The target, ribosomal RNA large subunit methyltransferase H from Bacteroidota: MKITLIFVGKTEDDFIKVGIEKYVSRLSHYIKLEIVEIKNIKAPKSIAKENLKSLEYEQVEKCLANDDTVYLFDENGKEYSSIGFSDFIKKSMVNSIKNLVFIVGGAYGFSEKLEKRANGKISLSKMTFTHQMVRLIIVEQIYRAFTIINNEPYHHN

The starting minibinder: SARAELLAILLRLMRRIAESPRSAEDLIRAFREAFEELAAAMEELRRRSPGEDGPDFREFAREMREAFEEFFARQFRRAIEDEDDDDDRRRRRR

Backbone model:
């Protein structure tokens, strides 16, 4: 199984880039992980939210295969604990999912078309992080899930 | 007040992170756990003090969340810089 992370919009902060890279390097020992960043949409600031989301969907769709299993990270999605999320990933591997895709949306969320394409929505926290910080948190949460799957200590306190 | 209580919680979380030197990875985990605690405290304060839950308090809470994220960014940048310096020293010894 491969995991693909799609970030809608470029990662701007250097410390977030470095943090993501560190966790991606660690994750390479457990799973094939790919990160795809969707470039910022060139549009006037006055663009209607729904039009921006539709343009973002068009770019995301180009990165998706029909048989991809797609989940959206959304604070209103199904809530998972760290253990619950590890079980979710383990189940996906047992069910022979080829490409498990997680999408982190832009500032205005997801288009209706993308929500209909997705297999579901997931929440790992009810917190509202900035859209940049969420990326780092999600990569850390995926790493934590694999340490749980493999019964390894992530950190001893 | 709800504002004073939120600020006290934020300062306690910031001190906890600052006083426990960690690798960059450990900082990410510590920040996630502390931020979850802050979010839970915000929800609890809204529930206990509905008369104080207005636009001004919500803006204050947003500012406190952003301050905590900025604090983490500084701690994380510092942790990364220390790791890079150690790697450079090891290379020069070899």
């Amino acid at each position: 199984m491969k995991i693909t992370l799609i970030f809608v919009g470029k990662t701007e902060d250097d410390f977030i880039k470095v943090g993501i890279e560190k966790y991606v390097s660690r994750l390479s020992h457990y799973i094939k992980l790919e990160i795809v960043e969707i470039k910022n949409i060139k549009a006037p600031k006055s663009i209607a939210k729904e039009n921006l989301k539709s343009l973002e969907y068009e770019q995301v769709e180009k990165c998706l295969a029909n048989d991809d299993t797609v989940y959206l990270f959304d604070e209103n999605g199904k809530e998972y604990s760290s253990i619950g999320f590890s079980d979710f990933i383990k189940k996906s591997m047992v069910n022979s999912i080829k490409n498990l895709v997680f999408i982190v949306g832009g500032a205005y969320g997801f288009s209706e078309k993308l929500e209909k394409r997705a297999n579901g929505k997931i929440s790992l926290s009810k917190m509202t992080f900035t859209h940049q910080m969420v990326r780092l948190i999600i990569v850390e949460q995926i790493y934590r899930a694999f340490t749980i799957i493999n019964n390894e200590p992530y950190h001893h306190n | 007040s709800a504002r004073a209580e939120l600020l006290a919680i934020l300062l306690r979380l910031m001190r906890r992170i600052a006083e426990s030197p960690r690798s960059a990875e450990d900082l990410i985990r510590a920040f996630r756990e502390a931020f979850e605690e802050l979010a839970a405290a915000m929800e609890e304060l809204r529930r206990r003090s509905p008369g104080e839950d207005g636009p001004d308090f919500r803006e204050f809470a947003r500012e406190m969340r952003e301050a905590f994220e900025e604090f983490f960014a500084r701690q994380f940048r510092r942790a990364i810089e220390d790791e890079d310096d150690d790697d450079d020293r090891r290379r020069r010894r070899r």

The site combined a hydrophobic surface on the target (F15, M127, F129, M133, L136 and I137) with polar neighbors such as K22, Y23, R26, E140 and R144. The binder met it with its second and third helices. All structures and binding changes described here were computed, not observed.

The first step changed the binder from R to E at position 29, F to A at 35 and E to R at 44. With these in place it was predicted to bind better, and it became the current lead. R29 had lain near the target's R144, so glutamate plausibly relieved a repulsion, though it only grazed that residue. A35 still touched target F129, and position 44 made no lasting contact. No mutation could be credited alone.

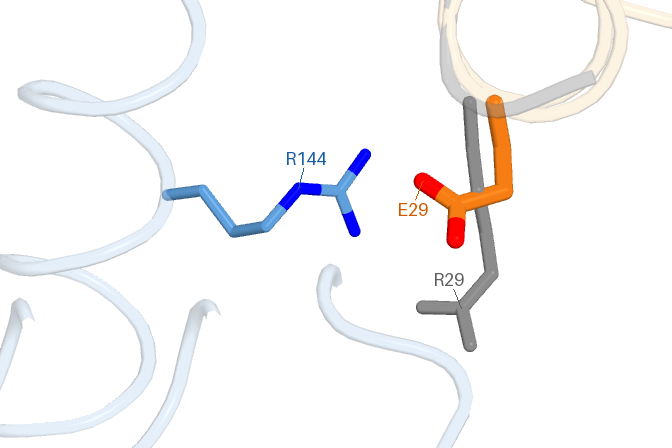
R to E at position 29 near target R144, with the old binder overlaid on the new pose, the old side chain gray, the new one orange and the target blue. The close-ups each come from a single predicted structure, whose polar contacts are dashed; the description keeps to bonds found in a majority of the models.

When E to D at position 25 and A to L at 73 were applied, predicted binding went up, and both were kept. On the second helix, D25 added salt bridges with target K22 and R26 and a hydrogen bond to Y23. On the third, leucine reached target I16 and M133, where alanine had touched F15. Charge pairing, fuller packing or both may have helped.

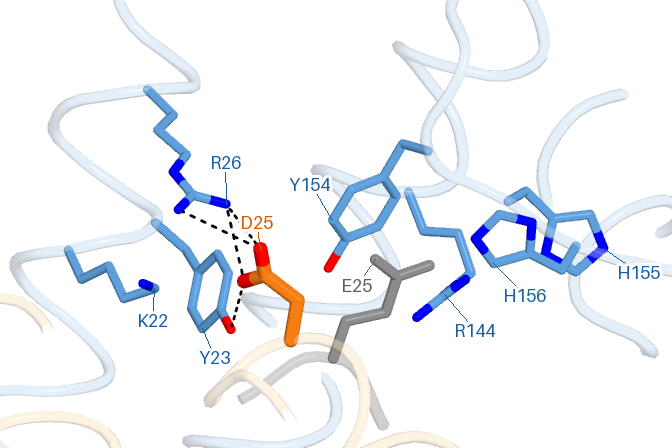
E to D at position 25, with target K22, Y23, R26 and Y154.

With I to M at position 28, the modelled association improved, giving a new lead. Methionine kept isoleucine's contacts with target Y23, L136 and E140 and also reached I137. The longer, flexible chain probably fitted this surface better, even though binder R32 and E36 lost hydrogen bonds.

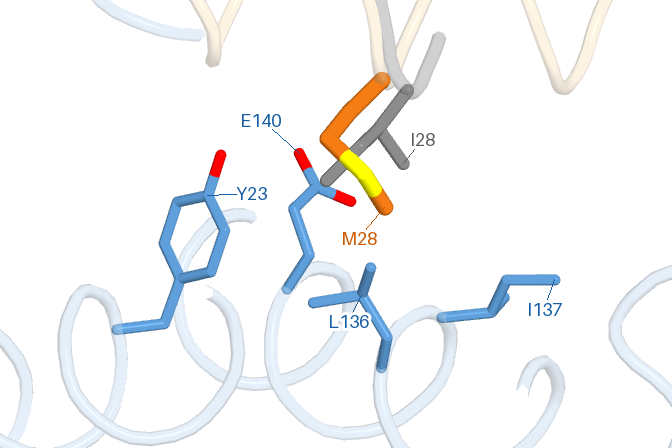
I to M at position 28, with target Y23, L136, I137 and E140.

With E to R at position 69, the binder was expected to bind worse, and the current lead stood. E69 had hydrogen-bonded to both the side chain and the backbone of target T130. Arginine still packed there but made neither bond, suggesting that this loop favored an acceptor such as a carboxylate.

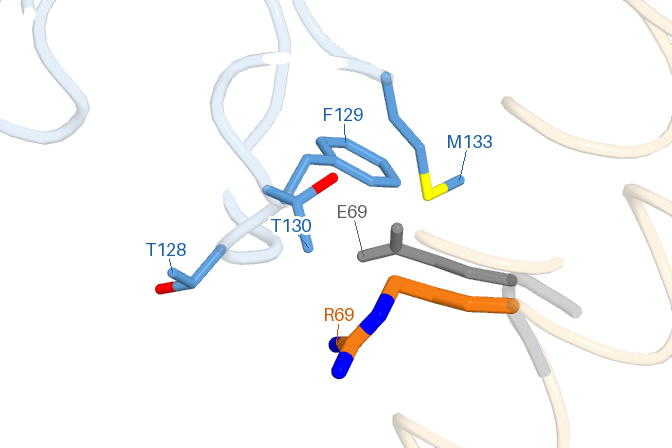
E to R at position 69, with target F129, T130 and M133.

Applying D to R at position 25 and F to L at 72 sent predicted binding far down, and the pair was discarded. The variant could not be placed reliably on the target, so its contacts were unknown. Arginine might have been repelled by target R26, and leucine might have covered M133 less well than the ring had.

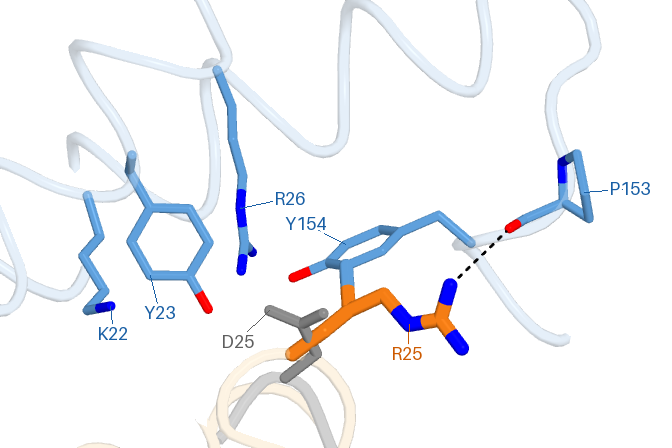
D to R at position 25, with target K22, Y23, R26 and Y154.

With A to Q at position 35 and E to D at 83, the computed association deteriorated, so neither was kept. Q35 still packed against target M127 and F129, and D83 retained the salt bridge to K22. The contacts did not explain the loss, although a polar amide may have suited those hydrophobic neighbors poorly.

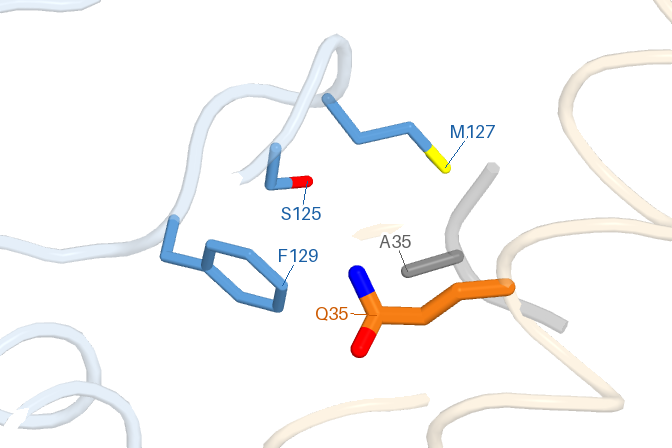
A to Q at position 35, with target M127 and F129.

Carrying F to Y at position 31 and E to L at 69, the binder was predicted to bind far worse, and both were dropped. Y31 kept the contacts with target F129 and M133 and added I137. L69 touched only M133, giving up the hydrogen bonds to T130, as arginine had.

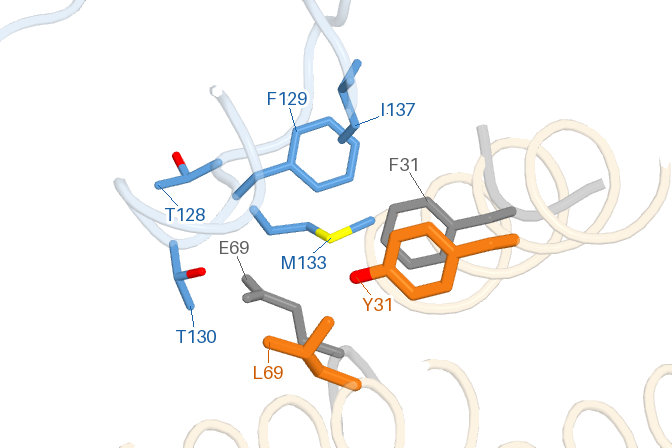
E to L at position 69 and F to Y at 31, with target F129, T130, M133 and I137.

When L to M at position 73, F to W at 76 and R to F at 77 were applied, expected binding went down, and the current lead stayed. M73 and F77 each touched more of the target, but W76 exchanged target L136 for K22, and binder F72 lost M133. The bulkier set may have disturbed the seating of the third helix.

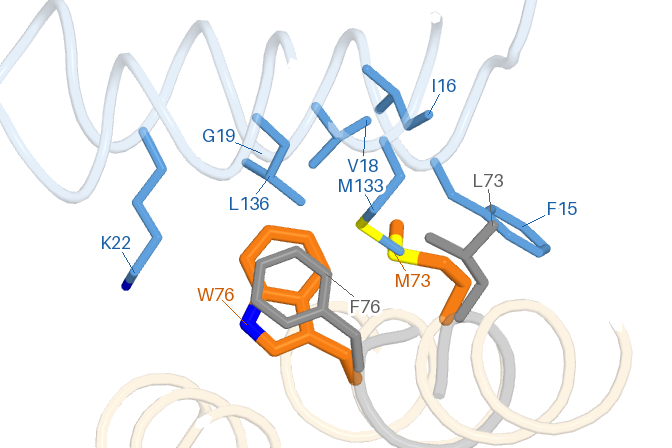
F to W at position 76 and L to M at 73, with target F15, I16, K22, M133 and L136.

With M to S at position 28, R to Q at 32 and F to I at 76, the modelled association deteriorated sharply, and the set was rejected. No trustworthy binding geometry emerged. M28 and F76 had both packed on target L136, so shrinking them together plausibly hollowed out the interface, though the cause remained uncertain.

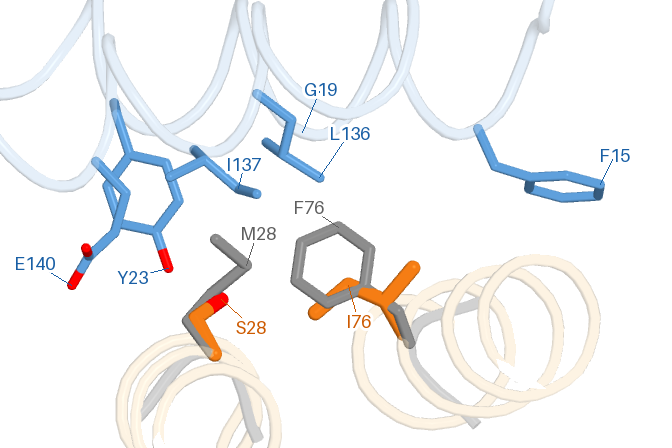
M to S at position 28 and F to I at 76, overlaid on the earlier design's pose, with target G19, Y23, L136 and I137.

With F to Y at position 31 alone, the binder was predicted to bind about the same, and the current lead was retained. The ring again lay against target F129, M133 and I137. Since the added hydroxyl was tolerated, the large loss in the earlier pair probably came mainly from leucine at position 69.

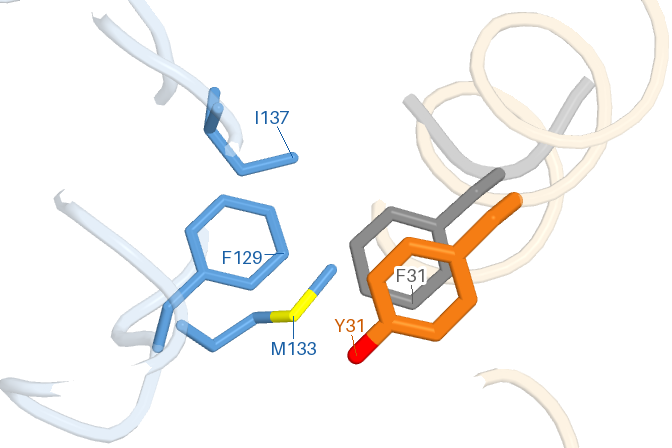
F to Y at position 31, with target F129, M133 and I137.

Applying R to M at position 32 raised predicted binding, and this variant became the lead. The arginine, which had lost its salt bridge to target E140 in the first step, only brushed S82, L124 and Q141. Methionine packed on target I137. Replacing a poorly paired charge with a nonpolar chain apparently outweighed the loss of a salt bridge between binder E29 and target R144.

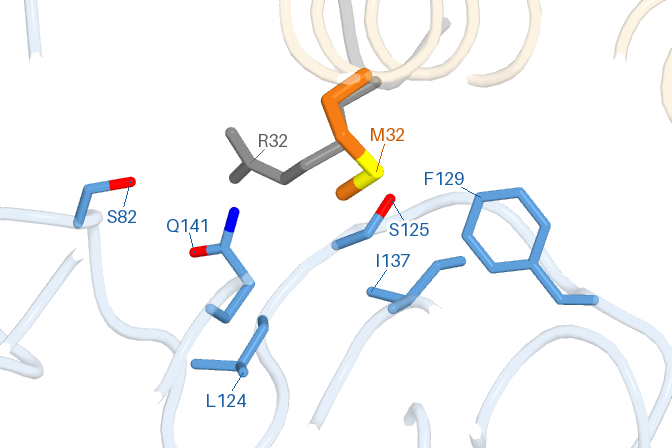
R to M at position 32, with target S82, L124, I137 and Q141.

With D to G at position 25, the computed association held, and the lead kept its aspartate. Glycine gave up the bonds to target Y23 and R26, but its backbone hydrogen-bonded to R144, and binder E29 regained its salt bridge. These gains may have compensated; in any case, the acid at position 25 appeared dispensable.

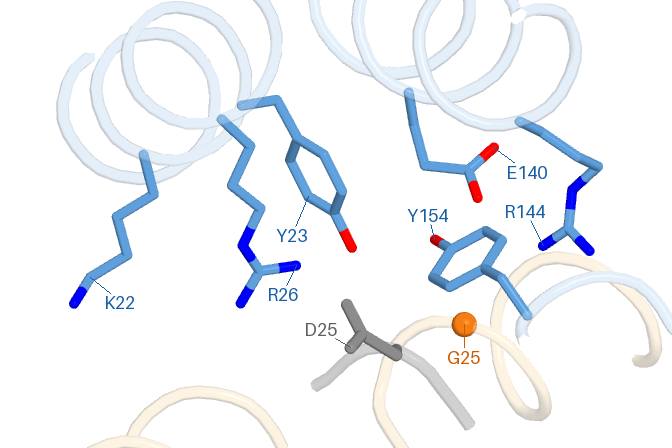
D to G at position 25, with target Y23, R26, R144 and Y154.

With R to V at position 77, the binder was expected to bind better, and the mutation was carried forward. Arginine had packed on target F15, whereas valine met both F15 and V18, a patch that plausibly suited a compact nonpolar group. Salt bridges also formed from binder D25 to target K22 and from binder E29 to target R144, so part of the gain may have been indirect.

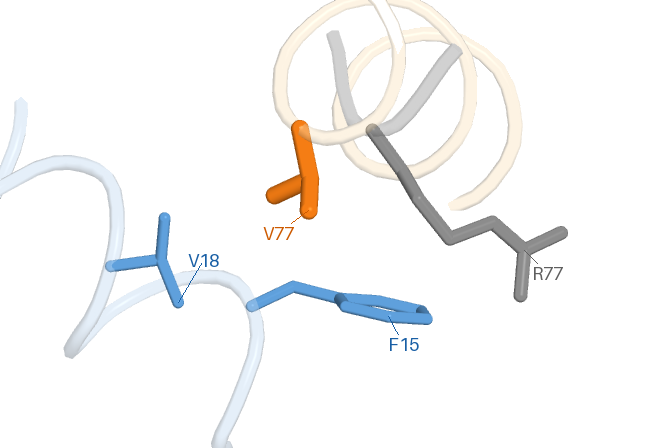
R to V at position 77, with target F15 and V18.

When R to E at position 93 was applied, predicted binding stayed flat, and the current lead was unchanged. Neither residue, near the binder's C-terminus, made steady contact with the target, which probably explained why reversing the charge mattered so little.

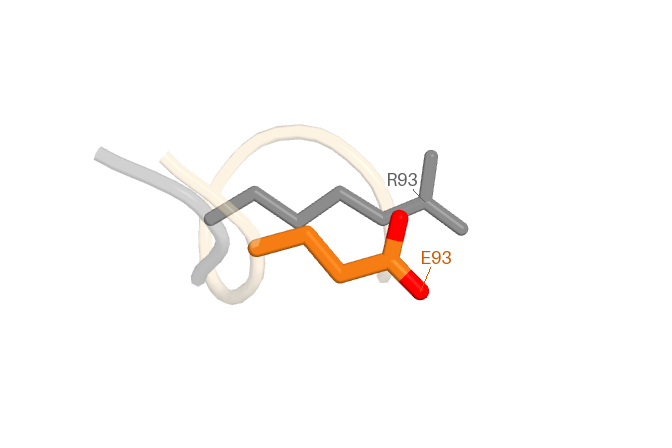
R to E at position 93, with no target residue close enough to draw.

With E to Q at position 70, the modelled association held, and the mutation was not adopted. Glutamine formed a hydrogen bond to target D13, where glutamate had had no steady partner. Such a bond at the edge of an interface may do little more than replace one to water.

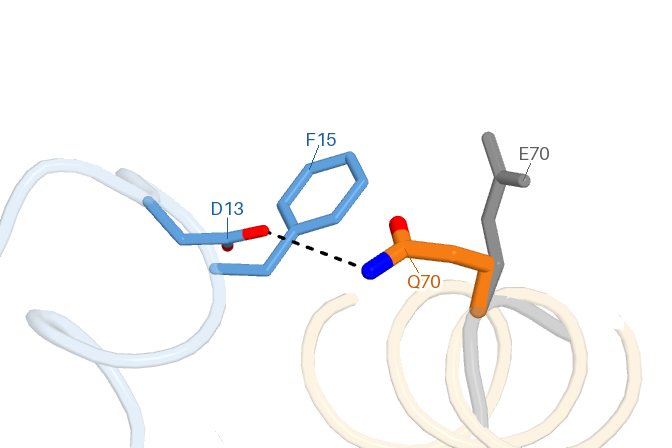
E to Q at position 70, with target D13 and F15.

With M to Q at position 14, the binder was predicted to bind about as well as before, and the current lead remained. This position lay on the first helix, and neither side chain engaged the target.

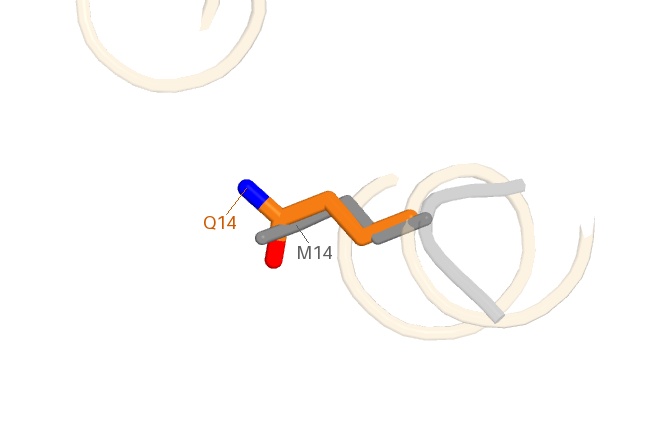
M to Q at position 14, with no target residue close enough to draw.

The best design overall carried D25, M28, E29, M32, A35, R44, L73 and V77. It was predicted to bind far better than the starting design, with a confidently modelled interface.

Its sequence: SARAELLAILLRLMRRIAESPRSADDLMEAFMEAAEELAAAMERLRRRSPGEDGPDFREFAREMREAFEEFFLRQFVRAIEDEDDDDDRRRRRR

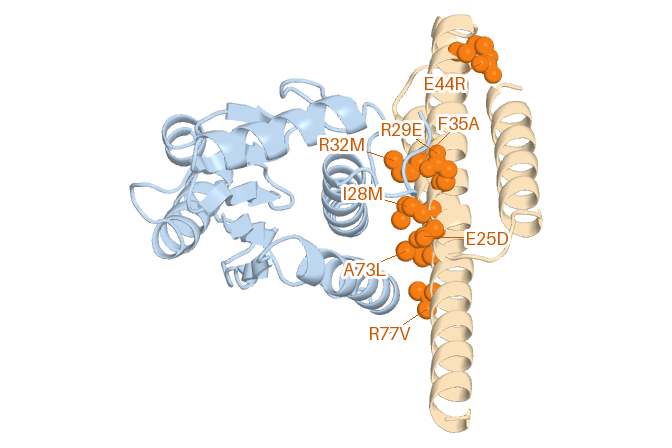
The final complex, with the target pale blue, the binder pale orange and the side chains that differ from the start as orange spheres.

For this target, the predictions favored a broad hydrophobic face. On the binder's second helix, that meant methionine at 28 against target Y23 and L136, an aromatic ring at 31 and methionine at 32 against F129 and I137, and alanine at 35 beside M127. On the third, it meant F72 and L73 over target M133, F76 against L136, and valine at 77 against F15 and V18. The gains at 28, 32 and 77 were the best supported, since each was tested alone.

Among polar residues, the predictions most clearly favored binder E69, bonded to target T130. Acids at 25, 29 and 83 complemented target K22, R26 and R144, although glycine served about as well at 25. They disfavored arginine and probably leucine at 69 and, less certainly because the mutations came in groups, arginine at 25, smaller residues at 28, 72 and 76, and tryptophan at 76. The mutations tried at 14, 70 and 93 offered no predicted benefit.